Target, a GINS subunit domain-containing protein from the TACK group of archaea: MISSRMAECLEDIQSVRVIAKKDLNFERLGIRIFKDVETEVPRWLAEILEEEGACEVIRGGPEIISERLYKEKVSILFAELPQETFQIIRDVVRGSPEDSLIRRDAIELVNRRLGKIMDYLKASILLTSKKPPKNLLVEELILYNALKSIIEEWMRSFVGVRVDR
Binder, an 85-residue minibinder, as it stands at the start: DDDDEFLAGLFNLDAFRGLFEADDEDDEDVQDDVDRYAEFNRELRRRLRRAIRRNGYDPEAIDRVLRDAARAARRRGLRPPDDDD

Computed backbone of the complex, before any changes:
């Protein structure tokens, strides 16, 4: 069920912070932007405005990656992550040298979260739980649901567990 | 006037998250909704970018694009999340 369209849609609608160079009004989107004022706007709009020179995007610093990696290492369950964490990870991976420490930390954070998702999936199948774990970001919920759907179909088809009508 | 908040409701992270937190929803229905929103958003981006490049940040040109987009979204059956006030 994971599709590039899901990833594209999610990235477009997540908020980013901008500082505008002029007053801008997108009233039908519920967005008013004032010159020199930091405003949150959808990423799709921010990209248009930045391309046309109307704003500068304020990116969260990569320093949160190392902090959140540490919290994830010491947490038994899923640690809280800011909603923009995967935006920051993507920016770091694209914009950092392959041998940079921050790039390695970003990849390690993803790997640790993935491992916990897989562990939770195995447990949820045994308990027939329908609820996803707490503290997953939307990007992770998309992955979790797609994997669960695949595994449940496999169990139905080849193990004979549960037949949905 | 009734269109003023319609587009804002369509592109809401909380609503998108809700598609994946609901139990018992059909995965095919969720994928269909995502595909429709993605296609619509790409078209809106294209038209808005074009309007800005041609007319700058003229409020009337931007309003026209967004108003037409709201009408198009409704014709495609796109709906914002439930209104709870």
């Amino acid at each position: 069920m994971i599709s590039s369209r899901m990833a594209e849609c999610l990235e477009d609608i997540q908020s980013v912070r901008v500082i505008a160079k002029k007053d801008l009004n997108f009233e039908r989107l519920g967005i008013r932007i004032f010159k020199d004022v930091e405003t949150e706007v959808p990423r799709w709009l921010a990209e248009i405005l930045e391309e046309e020179g109307a704003c500068e995007v304020i990116r969260g610093g990569p320093e949160i990656i190392s902090e959140r990696l540490y919290k994830e290492k010491v947490s038994i369950l899923f640690a809280e992550l800011p909603q923009e964490t995967f935006q920051i990870i993507r920016d770091v991976v694209r914009g950092s040298p392959e041998d940079s420490l921050i790039r390695r930390d970003a990849i390690e954070l993803v790997n640790r979260r993935l491992g916990k998702i897989m562990d939770y999936l195995k447990a949820s199948i045994l308990l027939t739980s329908k609820k996803p774990p707490k503290n997953l970001l939307v990007e992770e919920l998309i992955l979790y649901n797609a994997l669960k759907s695949i595994i449940e179909e496999w169990m139905r088809s080849f193990v004979g567990v549960r037949v949905d009508r | 006037d009734d269109d003023d908040e319609f587009l804002a409701g369509l592109f809401n992270l909380d609503a998108f998250r809700g598609l994946f937190e609901a139990d018992d929803e059909d995965d095919e229905d969720v994928q269909d909704d995502v595909d429709r929103y993605a296609e619509f958003n790409r078209e809106l981006r294209r038209r808005l970018r074009r309007a800005i490049r041609r007319n700058g940040y003229d409020p009337e040109a931007i309003d026209r694009v967004l108003r037409d987009a709201a009408r198009a979204a409704r014709r495609r059956g796109l709906r914002p999340p439930d209104d709870d006030d």

Every effect on binding described here, like every structure, comes from computer prediction and not from a laboratory test.

The target's site combines greasy and charged patches. Its helices supply M6, C9, L10 and I13, then W44 and I48, then V138, L141 and I142; F26 and L24 lie on strands. Around them sit the charged residues R5, D12, R28, E47, E51 and E52. The binder meets this surface with four helices. F16 and F20 on its second helix lie among the nonpolar residues, D35 on the third pairs with R5, R45 pairs with D12 and E47, and Y57, in the loop before the fourth, covers L24, L49 and A54.

The first variant carries A to Q at position 8, N to L at position 41 and L to F at position 66. In the starting design A8 touches the target's L29, N41 hydrogen-bonds to D12, and L66 lies against F26, R28 and L29. Scored by the model, the variant is beneficial, and it becomes the best design so far. Q8 now hydrogen-bonds to the backbone of R28, L41 rests on D12 and W44, and F66 reaches W44 as well as its old neighbors. The added nonpolar surface beside W44 probably helps, though the three shares cannot be separated.

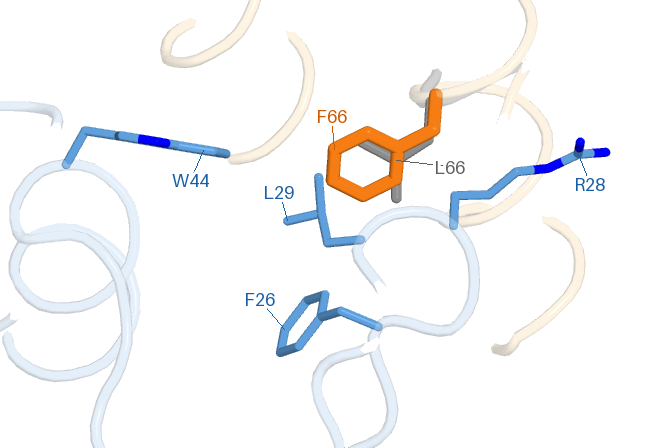
L to F at position 66, near the target's F26, R28, L29 and W44; the old side chain is gray, the new one orange and the target blue. Only one of the repeated predictions is pictured each time, with dashes for its possible hydrogen bonds; the text goes by what most predictions agree on, which may be fewer bonds.

The next variant combines F to L at position 11, D to E at position 23 and D to N at position 68. F11, in the loop after the first helix, lies against L29 and W44; D23, in another loop, touches K130; D68 has no steady contact. The triple mutation is predicted to compromise affinity for the target, so it is set aside. L11 makes only light contact with I13, L29 and W44, E23 stays by K130, and N68 still touches nothing. Leucine is smaller than phenylalanine, but the contacts do not show which replacement matters.

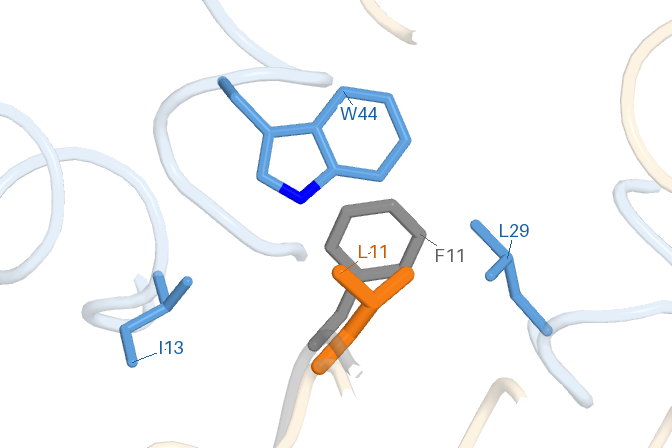
F to L at position 11, with the target's I13, L29 and W44.

Another variant again takes F to L at position 11, now with R to K at position 45. R45, on the third helix, forms a salt bridge with D12 and lies along W44 and I48. The variant shows essentially unchanged predicted binding, and the best design so far stays in place. K45 keeps all of these contacts, while L11 only grazes I13 and L29. Lysine preserves the positive charge facing D12, which may be why the exchange is tolerated.

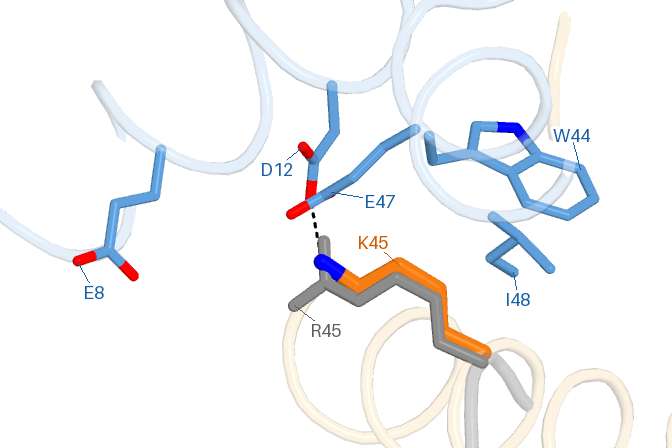
R to K at position 45, with the target's E8, D12, W44, E47 and I48.

Next come E to V at position 21, E to R at position 39 and R to W at position 67. E21 touches P132 and L141, E39 only brushes R5, and R67 lies against R28 despite their like charges. Should the binder carry all three, its affinity for the target is expected to fall; they are not kept. V21 touches K130 and P132 but leaves L141, R39 has no steady contact, and W67 remains on R28. Turning position 39 positive in the neighborhood of R5 may contribute, but no single replacement can be blamed.

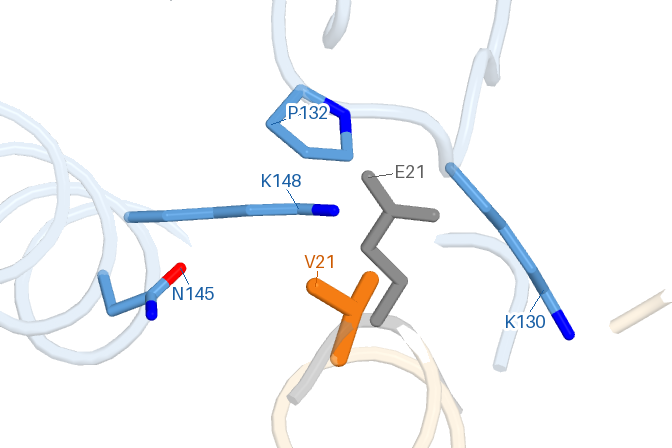
E to V at position 21, the old binder laid onto the new pose, with the target's K130, P132, N145 and K148.

In the following variant, L becomes T at position 7 and D becomes E at position 35. L7 has slight contact with R28, and D35 forms a salt bridge with R5. Together the replacements seem to diminish affinity, by the model's estimate, and the best design so far is unchanged. T7 loses its contact, while E35 keeps the salt bridge and lies more fully against R5. The smaller, more polar threonine is one possible cause, but the contacts do not settle it.

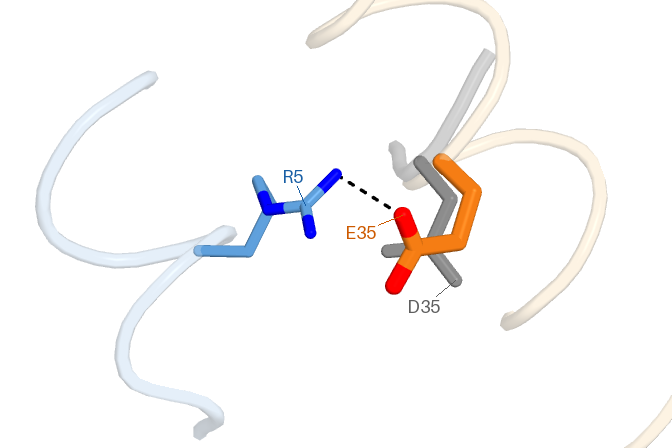
D to E at position 35, with the target's R5.

A further variant has Q to K at position 8, Y to F at position 57 and F to V at position 66. Q8 hydrogen-bonds to the backbone of R28 and touches L29; Y57 covers K22, L24, L49 and A54; F66 spans F26, R28, L29 and W44. Scored by the model, the variant is detrimental and is dropped. K8 has no steady contact, F57 exchanges K22 for E52, and V66 keeps only R28 and L29. Valine's smaller side chain, which no longer meets F26 or W44, is a likely part of the loss.

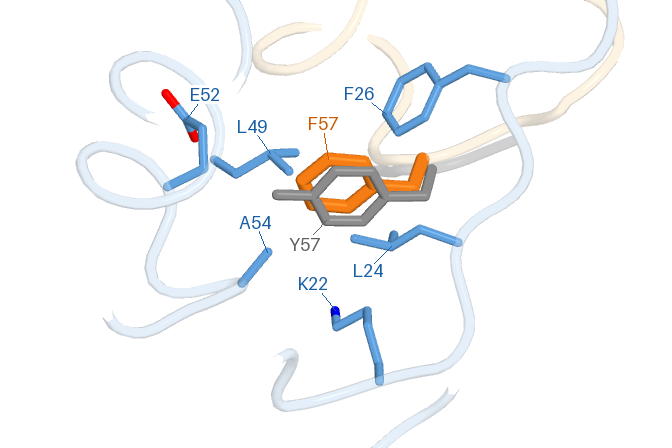
Y to F at position 57, with the target's K22, L24, F26, L49, E52 and A54.

Next, R becomes L at position 17 and R becomes A at position 53. R17 hydrogen-bonds to the backbone of L136 and lies on L141, while R53 forms a salt bridge with E52. The double mutation is predicted to spare affinity for the target, and it is not carried forward. L17 gives up the hydrogen bond but touches V138 and L141; A53 has no steady contact. Nonpolar contact at position 17 may offset some of the lost polar contacts.

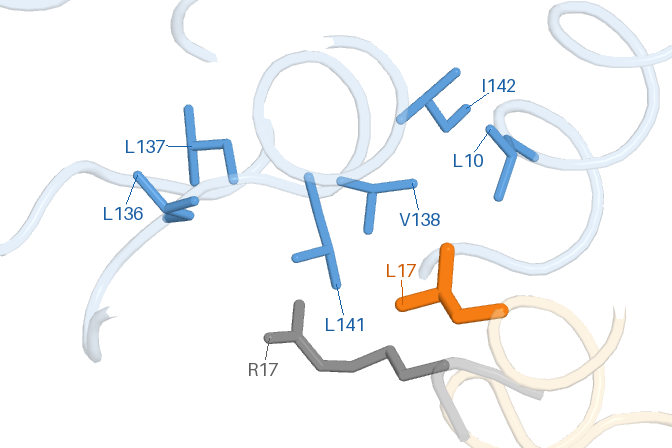
R to L at position 17, with the target's L10, L136, L137, V138, L141 and I142.

The next variant brings back F to L at position 11 and R to K at position 45, and adds V to I at position 30 and Y to F at position 37. V30 barely reaches M6, and Y37 lies against C9 and I13; F11 and R45 have the contacts already described. The variant shows better predicted binding and becomes the best design so far. L11 rests on I13, I30 lightly meets M6 and N145, F37 stays on C9, and K45 holds its place. Since the first pair alone changed little, the gain probably depends on the added pair, whose side chains are slightly more nonpolar.

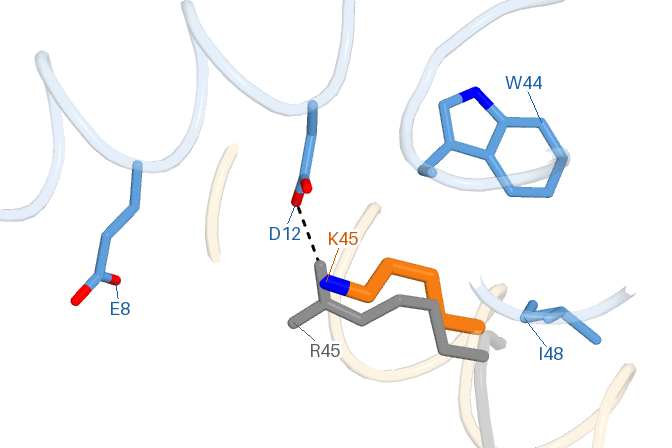
R to K at position 45, with the target's E8, D12, W44 and I48.

From this design, a variant takes E to D at position 25, V to S at position 34, D to E at position 35 and R to L at position 67. E25 has no steady contact, V34 touches R5 and M6, D35 pairs with R5, and R67 lies on R28. Should the binder carry these four, its affinity is expected to fall, and they are left out. D25 still touches nothing, S34 keeps only M6, E35 merely skims R5 without a salt bridge, and L67 stays on R28. The lost charge pairing with R5 may matter, but four changes are entangled.

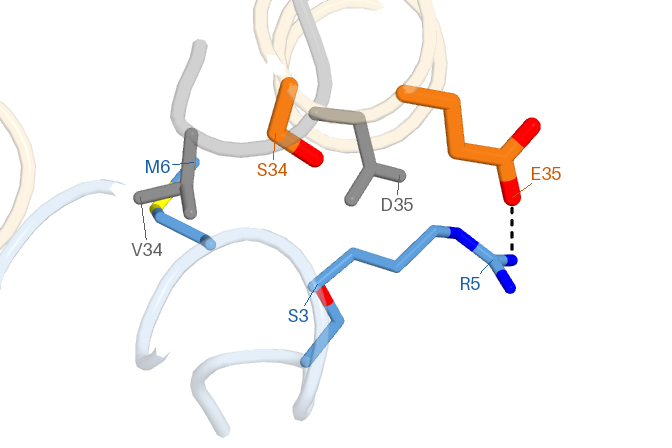
V to S at position 34 and D to E at position 35, with the target's S3, R5 and M6.

Another variant has F to W at position 20, D to A at position 35, L to R at position 41 and K to E at position 45. F20 lies among M6, L141 and I142, and its backbone hydrogen-bonds to N145. D35 pairs with R5, L41 rests on D12 and W44, and K45 pairs with D12. Together the replacements seem to diminish affinity severely, according to the model, and none is kept. W20 loses M6 and the backbone hydrogen bond but gains I2; A35 hardly meets R5; R41 pairs with D12. E45 now sits near D12, and repulsion between these two negative charges is a plausible contributor.

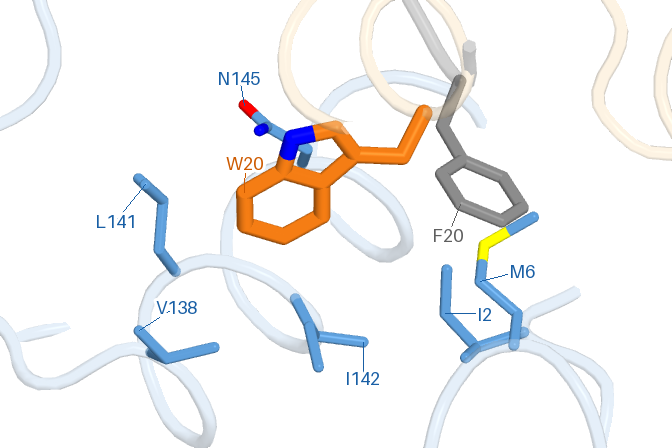
F to W at position 20, the old binder laid onto the new pose, with the target's I2, M6, V138, L141, I142 and N145.

The next variant carries F to D at position 16, V to A at position 34 and F to I at position 66. F16 is surrounded by M6, C9, L10 and V138; V34 touches R5 and M6; F66 spans F26, R28, L29 and W44. Scored by the model, the variant is strongly detrimental and is rejected. D16 has no steady contact, A34 keeps only M6, and I66 only L29. A charged side chain suits the nonpolar surroundings of position 16 poorly, which probably accounts for part of the drop.

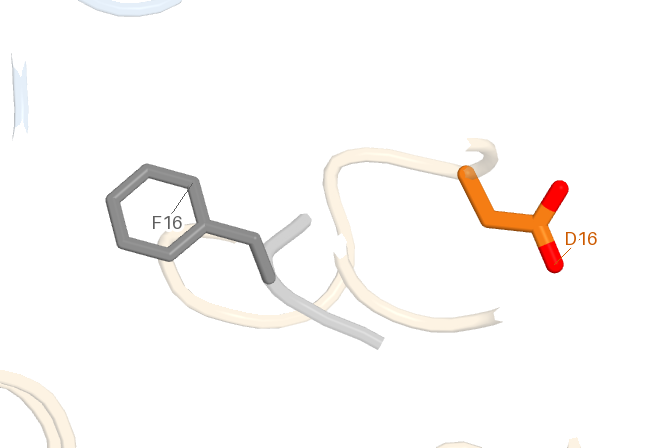
F to D at position 16, the old binder laid onto the new pose, with no target residue close enough to be drawn.

Position 16 changes again in a variant with F to I there, Q to R at position 31 and L to R at position 48. F16 has the same nonpolar neighbors, Q31 lightly meets M1, S3 and M6, and L48 lies on W44 and I48. The triple mutation is predicted to compromise affinity for the target heavily, so the best design so far remains. The model cannot settle on a reliable placement, which leaves no new contacts to interpret. Putting a charge at position 48, against nonpolar W44 and I48, may be part of the problem.

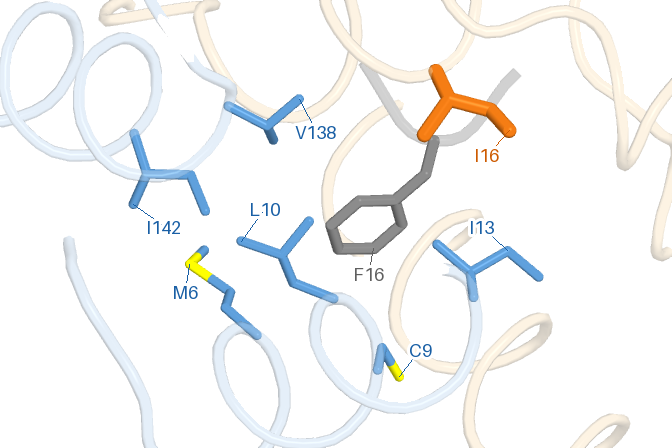
F to I at position 16, the variant laid onto the earlier design's pose, with the target's M6, C9, L10, I13, V138 and I142.

Next, L returns to F at position 11, Y becomes E at position 57 and R becomes L at position 67. L11 touches I13, Y57 covers K22, L24, L49 and A54, and R67 lies on R28. The variant shows poorer predicted binding and is not adopted. F11 recovers L29 and W44, E57 gains a salt bridge with K22 but loses L49, and L67 stays on R28. A charged glutamate is probably a weaker match for the nonpolar residues around position 57, though the other changes may share the cost.

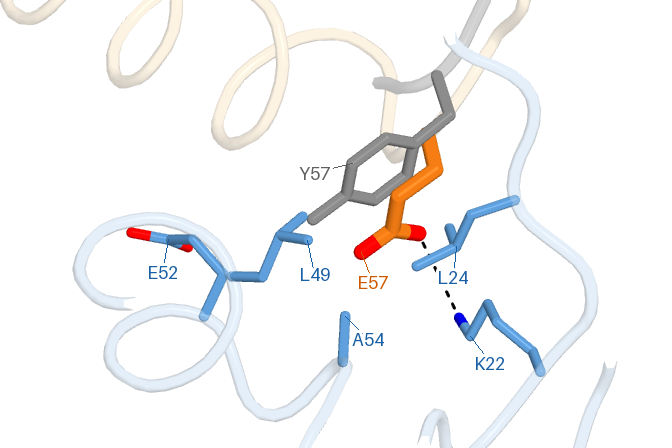
Y to E at position 57, with the target's K22, L24, L49, E52 and A54.

A variant away from the interface takes D to P at position 14, on the second helix, and R to N at position 47, on the third. Neither old residue has a steady target contact. Should the binder carry both, its affinity for the target is expected to rise, and this becomes the best design so far. P14 and N47 touch nothing either; elsewhere, F16 gains I13 and Q31 gains a hydrogen bond to S3. The direct contacts of the replaced residues do not explain the gain.

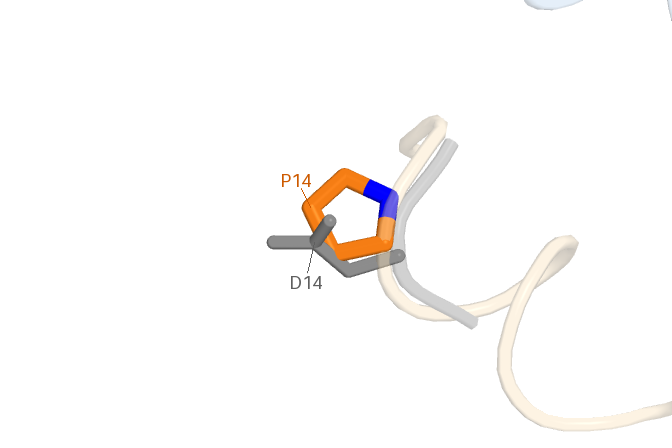
D to P at position 14, with no target residue close enough to be drawn.

Another variant pairs F to V at position 20 with K to R at position 45. F20 touches M6, V138, L141 and I142, with its backbone hydrogen-bonded to N145; K45 pairs with D12 and lies on W44 and I48. The two replacements seem to diminish affinity in the prediction, and they are not kept. V20 holds the backbone hydrogen bond but, of the nonpolar group, only I142; R45 pairs with both D12 and E47. The smaller valine probably gives up useful nonpolar contact.

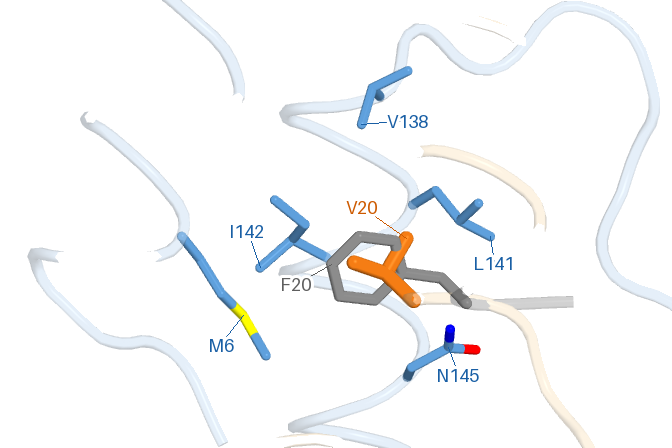
F to V at position 20, with the target's M6, V138, L141, I142 and N145.

The overall best is therefore the design with P14 and N47, built on the two earlier improvements. Its predicted binding is far better than the starting design's, and the model is confident of the interface.
Final binder: DDDDEFLQGLLNLPAFRGLFEADDEDDEDIQDDVDRFAEFLRELKRNLRRAIRRNGYDPEAIDRVFRDAARAARRRGLRPPDDDD

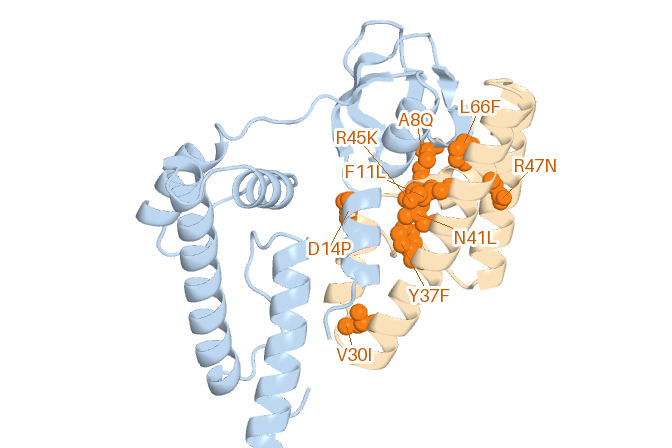
The whole final complex, with the target pale blue, the binder pale orange and the side chains that differ from the start shown as orange spheres.

For this target, the predictions favor phenylalanine at positions 16 and 20, set among M6, C9, L10, V138, L141 and I142. Aspartate or isoleucine at 16, and tryptophan or valine at 20, all accompany losses, though always alongside other changes. Around W44, they favor nonpolar side chains at 41, 48 and 66: phenylalanine at 66 outdoes leucine in company, and valine or isoleucine there goes with losses. Tyrosine at 57 suits the patch of L24, L49 and A54 better than the variants with phenylalanine or glutamate.

Charge should complement the target. Position 45 wants a positive side chain facing D12, with lysine a safe choice and glutamate best avoided. Position 35 appears to want aspartate for R5, and glutamine at 8 suits the backbone of R28 better than lysine seems to. Position 11 tolerates leucine, and 17 appears flexible. Finally, residues that never touch the target, such as those at 14 and 47, can still shift the prediction. Because most replacements came in groups, these preferences are best treated as leads to test one at a time.